# Minibinder mutations against a DUF47 domain-containing protein

## The starting design

The starting design is a 91-residue minibinder that lays its third and fourth helices against a DUF47 domain-containing protein from Acetobacteraceae. All structures and outcomes here come from computation, not from measurement.

Target sequence: MVLKLFRFLMPRDDIFVAAFSAQAAKTVEAAQVFRAMLAEPANAPAHHAQLSRIEREADDINRATIRSIHRVFVTPFDRSDILALTDALDDVIDRMKDAGRRMLLYKVPVTPQMLEMADCILRACERLRDGMPLLGDISGNAKGIAAMCEAVDSIESEADRALQSGMDELFGGAVDGPSPGHKLMVQMVYDGIEAVADRCEDVTDLIQAVMIEQV

Starting binder sequence: GMGEREFERLAREVRRLLRRLRRARDPAERTRLVRRTVAIMTRMVREGAPDPAKLARLIRELIRMRLSKPQRRLIRNLMSEFIKKRRAARE

The binder's Arg60 and Arg64, on helix 3, face an acidic cluster formed by target Asp78, Asp81 and Glu213. On helix 4, its Lys69, Arg72 and Arg76 follow an acidic stripe from target Glu194 to Asp205. Further along, binder Met79, Phe82 and Ile83 gather around target Ile212.

## M79Y

The interaction between the target and the M79Y mutant is predicted to be essentially unaffected. Like the methionine, tyrosine rests against target Gln208 and Ile212, and it adds a hydrogen bond to the Gln208 backbone. Binder Arg76 loses its salt bridges to target Glu201 and Asp205, so gains and losses may cancel. Met79 stays.

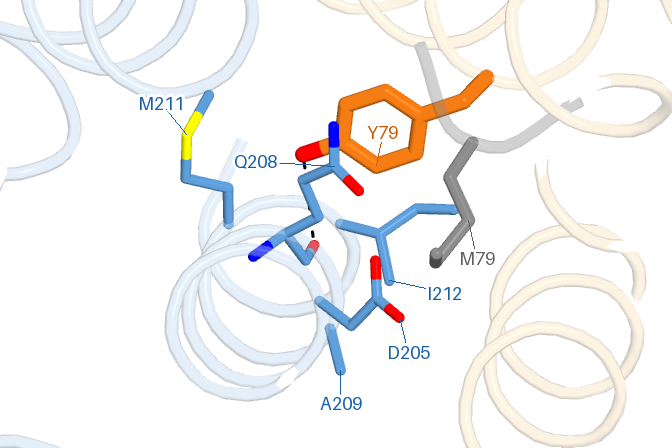
M79Y beside target Gln208 and Ile212, with the old side chain in gray, the new one in orange and target residues in blue. Dashes in these pictures mark polar contacts in a single prediction; the text follows the consensus of the predictions, so the two can differ.

## I83Q

Mutant I83Q is modelled as a compromised binder and is dropped. The helix 4 isoleucine sits against target Met211 and Ile212, which glutamine only grazes, and binder Met79 also loses contact with Ile212. A polar amide probably suits this nonpolar patch poorly.

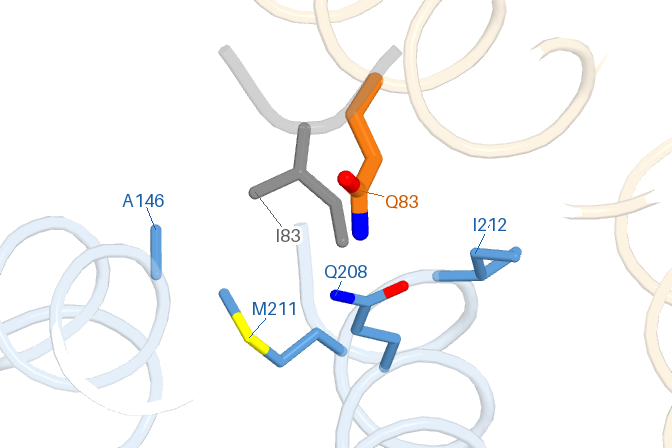
I83Q with target Gln208, Met211 and Ile212.

## F82L

F82L is predicted to be binding-neutral. Leucine keeps this helix 4 position against target Ile212 while nearby contacts rearrange, suggesting that the contact does not require an aromatic ring. The binder keeps Phe82.

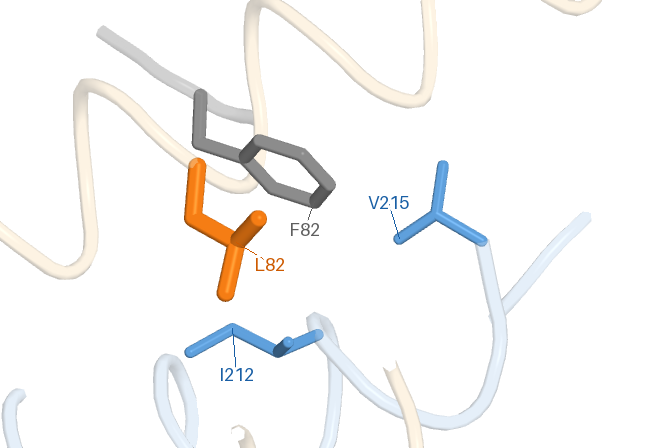
F82L with target Ile212 and Val215.

## E91Q

The target's computed interaction with the E91Q mutant is about the same. Neither glutamate nor glutamine makes a lasting target contact from the binder's terminal loop, which may explain why the charge matters little. The mutation is not kept.

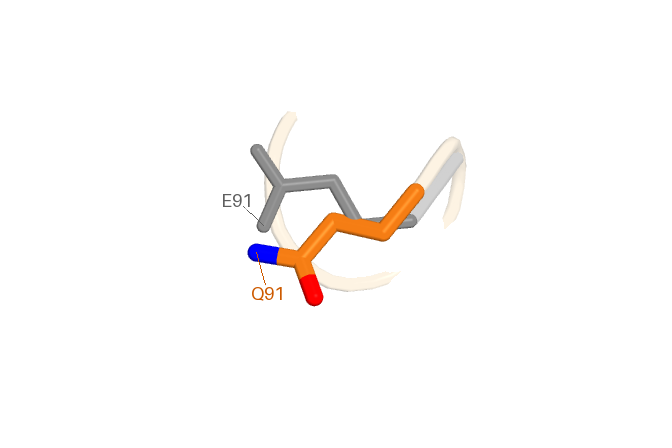
E91Q, with the old binder laid onto the new pose and no target residue near enough to draw.

## R90S

Mutant R90S is expected to bind much like the running best. Serine gives up the arginine's hydrogen bond to target Ser139, so this link at the end of helix 4 appears dispensable. The binder retains Arg90.

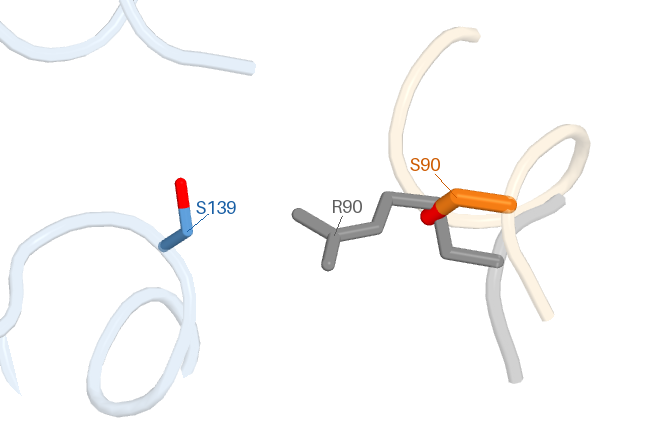
R90S with target Ser139.

## A56Y

A56Y is a large predicted loss for binding and is discarded. The helix 3 alanine just brushes target Ile212, and with tyrosine the binder cannot be placed reliably. The ring may be too bulky for the gap, though there are no dependable contacts to confirm it.

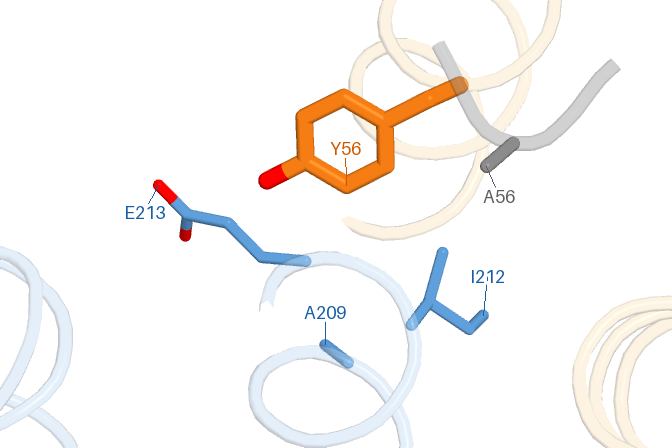
A56Y with target Ala209, Ile212 and Glu213.

## I59K

The predicted interaction with the target suffers badly in the I59K mutant. Binder Ile59, also on helix 3, lies at the edge of target Ile212. The mutant's pose is uncertain, but one plausible cause is the cost of burying a charge beside a hydrophobic residue. Ile59 stays.

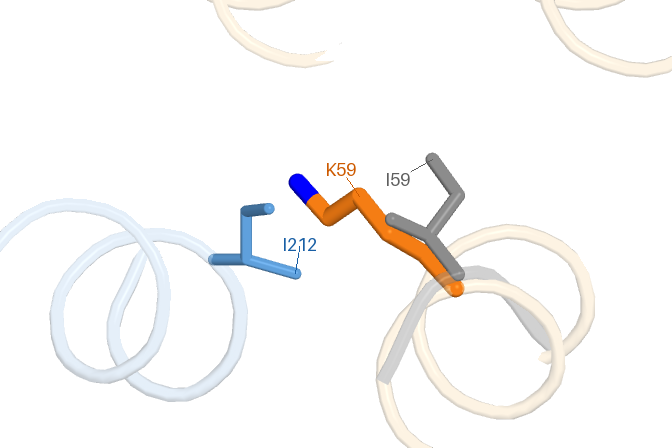
I59K laid onto the earlier design's pose, with target Ile212.

## K84Y

Mutant K84Y is modelled as equivalent to the running best. Neither side chain holds a contact with the target from this helix 4 position, and a new hydrogen bond from binder Arg73 to target Ser157 brings no evident benefit. The starting design remains the running best.

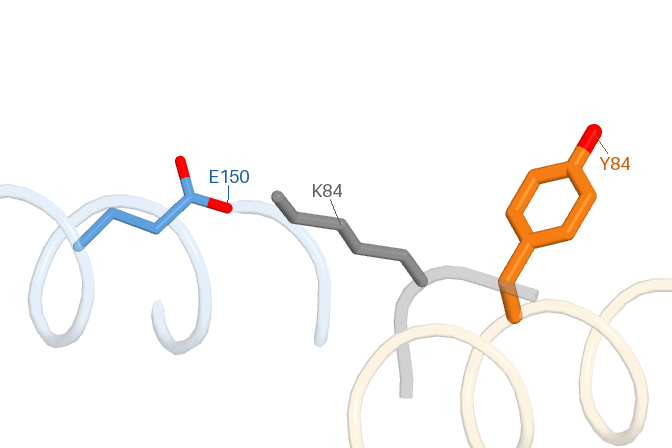
K84Y with target Glu150.

## R60K

R60K is a predicted gain for binding. On helix 3, arginine forms salt bridges with target Asp81 and Glu213, hydrogen-bonds to the Ala209 backbone and leans on Ile212. Lysine gives up the Ala209 bond and Ile212 contact but pairs with Asp78 as well as Asp81 and Glu213, while binder Ile59 settles against target Ile212. The compact charged tip may fit the acidic cluster better. This mutant becomes the running best.

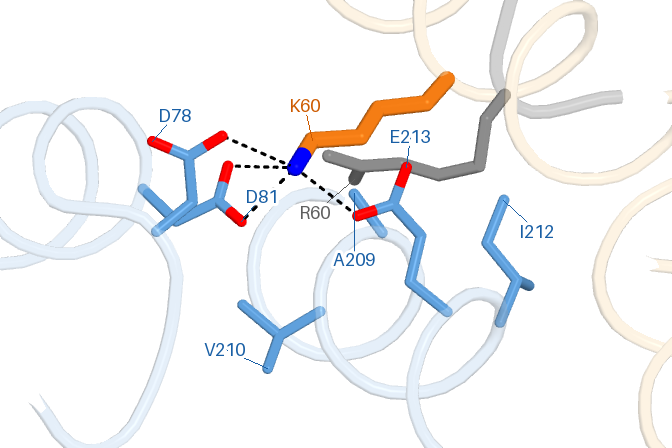
R60K with target Asp78, Asp81 and Glu213.

## S80T

The modelled interaction is largely unaffected by S80T. On the binder's helix 4, serine and threonine both only skim target Gln208, so the added methyl group seems to find little to do. The serine stays.

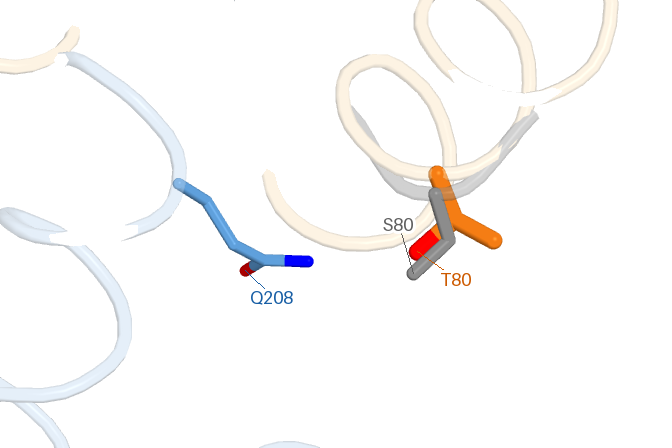
Binder mutation S80T with target Gln208.

## K60Y

Mutant K60Y is predicted to be a weaker binder than the running best. Tyrosine hydrogen-bonds to target Asp81 and lies against Ala209 and Glu213, but the lysine's salt bridges to the acidic cluster are gone. Neutral contacts apparently cannot replace that positive charge, and the binder keeps Lys60.

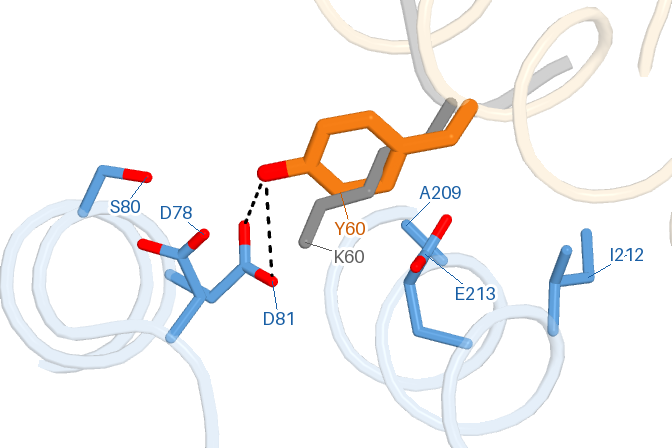
K60Y with target Asp78, Asp81, Ala209 and Glu213.

## I83V

I83V is computed to be binding-neutral. Valine trades the isoleucine's contacts with target Met211 and Ile212 for one with Val215, and binder Ile59 and Arg76 also lose contacts. Set beside I83Q, this suggests that nonpolar character matters more here than exact size. Ile83 is retained.

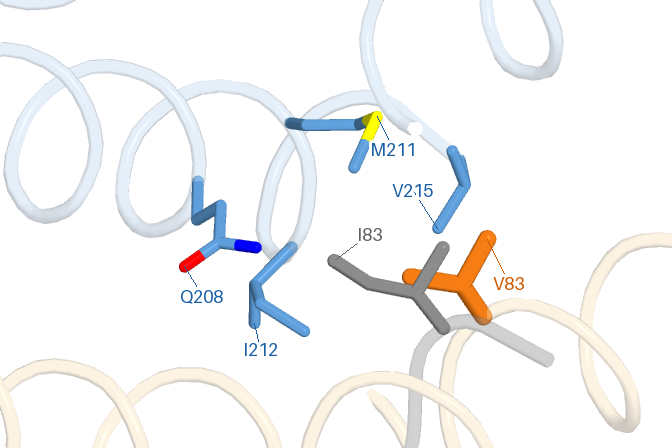
I83V with target Met211, Ile212 and Val215.

## I63S

The interaction between the target and the I63S mutant is predicted to benefit greatly. The helix 3 isoleucine presses on target Ala209, whereas serine hardly reaches it, and binder Met79 now contacts that alanine. Removing bulk may let the helices seat better, although the contacts alone do not explain so large an effect. I63S joins R60K in the running best.

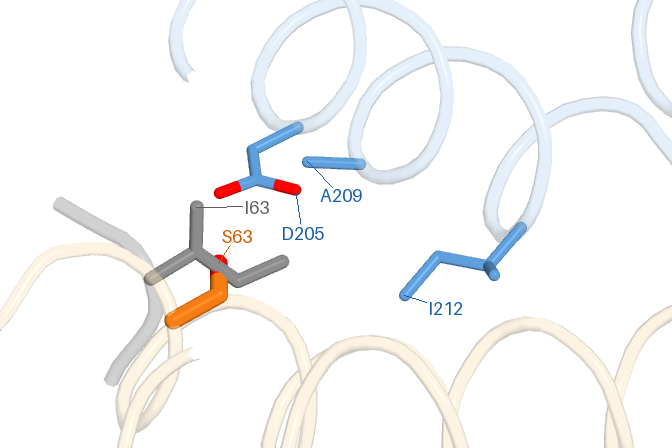
I63S with target Asp205, Ala209 and Ile212.

## M79H

Mutant M79H is modelled as a severely compromised binder and is dropped. Binder Met79 now spans target Gln208, Ala209 and Ile212. Histidine still meets Gln208 and Ile212 and hydrogen-bonds to Gln208, but loses Ala209. Since tyrosine is tolerated in the starting design, a ring alone is an unlikely explanation. Histidine's polarity, or a different fit after I63S, may be responsible.

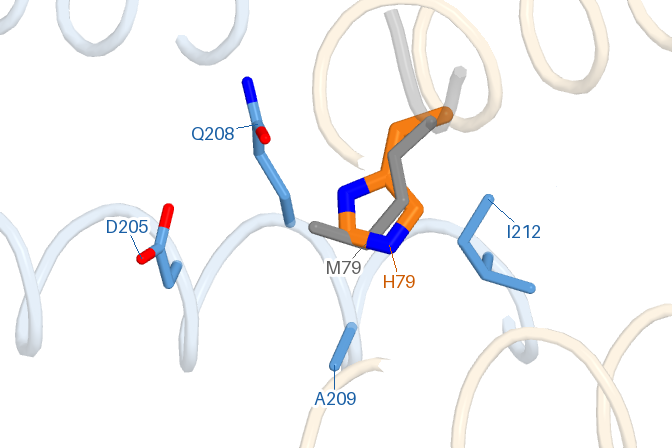
M79H with target Gln208, Ala209 and Ile212.

## R87L

R87L is a computed gain for binding. In the running best, this helix 4 arginine lies against target Lys143, whereas leucine rests on target Ala142. Hydrogen bonds also appear from binder Ser80 to target Gln208 and from binder Arg90 to the backbone of target Ser139. Replacing a meeting of like charges with a nonpolar contact probably helps. R87L is carried forward.

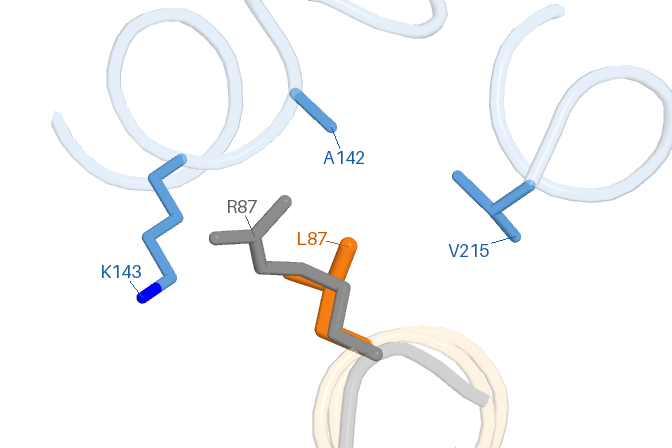
R87L with target Ala142, Lys143 and Val215.

## A56V

The predicted interaction is little changed in the A56V mutant. Binder Ala56 by now sits against target Ile212 and Glu213, and valine does the same, while binder Arg64 loses its hydrogen bond to target Ser80. There seems to be room for a modestly larger side chain, but no reward, so the alanine stays.

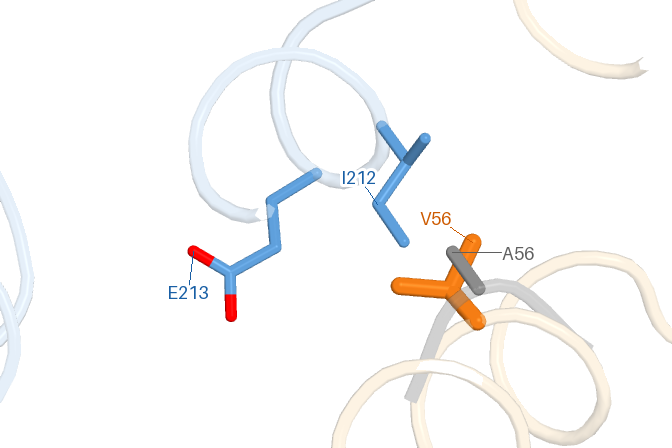
A56V with target Ile212 and Glu213.

## R60K, I63S and R87L together

The best design overall carries R60K, I63S and R87L. It is predicted to bind far better than the starting design, and its interface is modelled with confidence.

Final binder sequence: GMGEREFERLAREVRRLLRRLRRARDPAERTRLVRRTVAIMTRMVREGAPDPAKLARLIKELSRMRLSKPQRRLIRNLMSEFIKKRLAARE

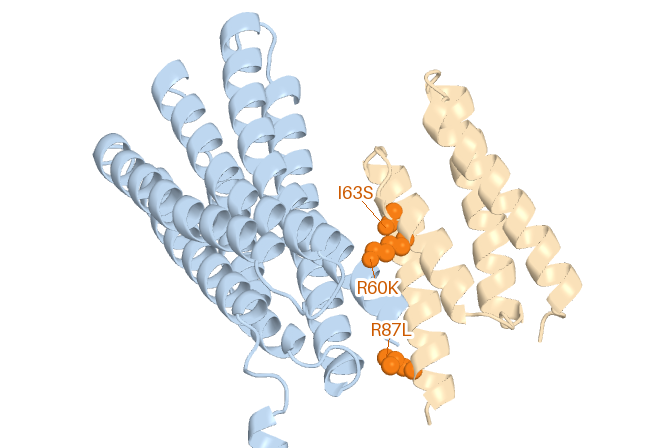
The whole final complex, with the target in pale blue, the binder in pale orange and the side chains changed by R60K, I63S and R87L as orange spheres.

## What this target wants from a binder

The predictions favor a hydrophobic cluster around target Ile212, built from binder positions 56, 59, 79, 82 and 83. Position 56 suits a small residue such as alanine or valine, 59 suits isoleucine, and methionine at 79 reaches target Ala209 as well. Leucine is tolerated at 82 and valine at 83. Beside this cluster, the predictions prefer serine to the bulkier isoleucine at 63, and leucine to arginine at 87, opposite target Ala142 and Lys143.

They also favor positive charge facing the target's acids, especially lysine at binder position 60 among target Asp78, Asp81 and Glu213. Binder Arg64, Lys69, Arg72 and Arg76 supply further salt bridges, though no mutant tests them directly. The mutations tried at binder positions 80, 84, 90 and 91 make little difference.

The changes to avoid in the binder, according to the predictions, are a large ring at 56, lysine at 59, loss of the charge at 60, histidine at 79 and a polar amide at 83. A new hydrogen bond at 60 or 79 does not appear to repay lost charge pairing or nonpolar contact.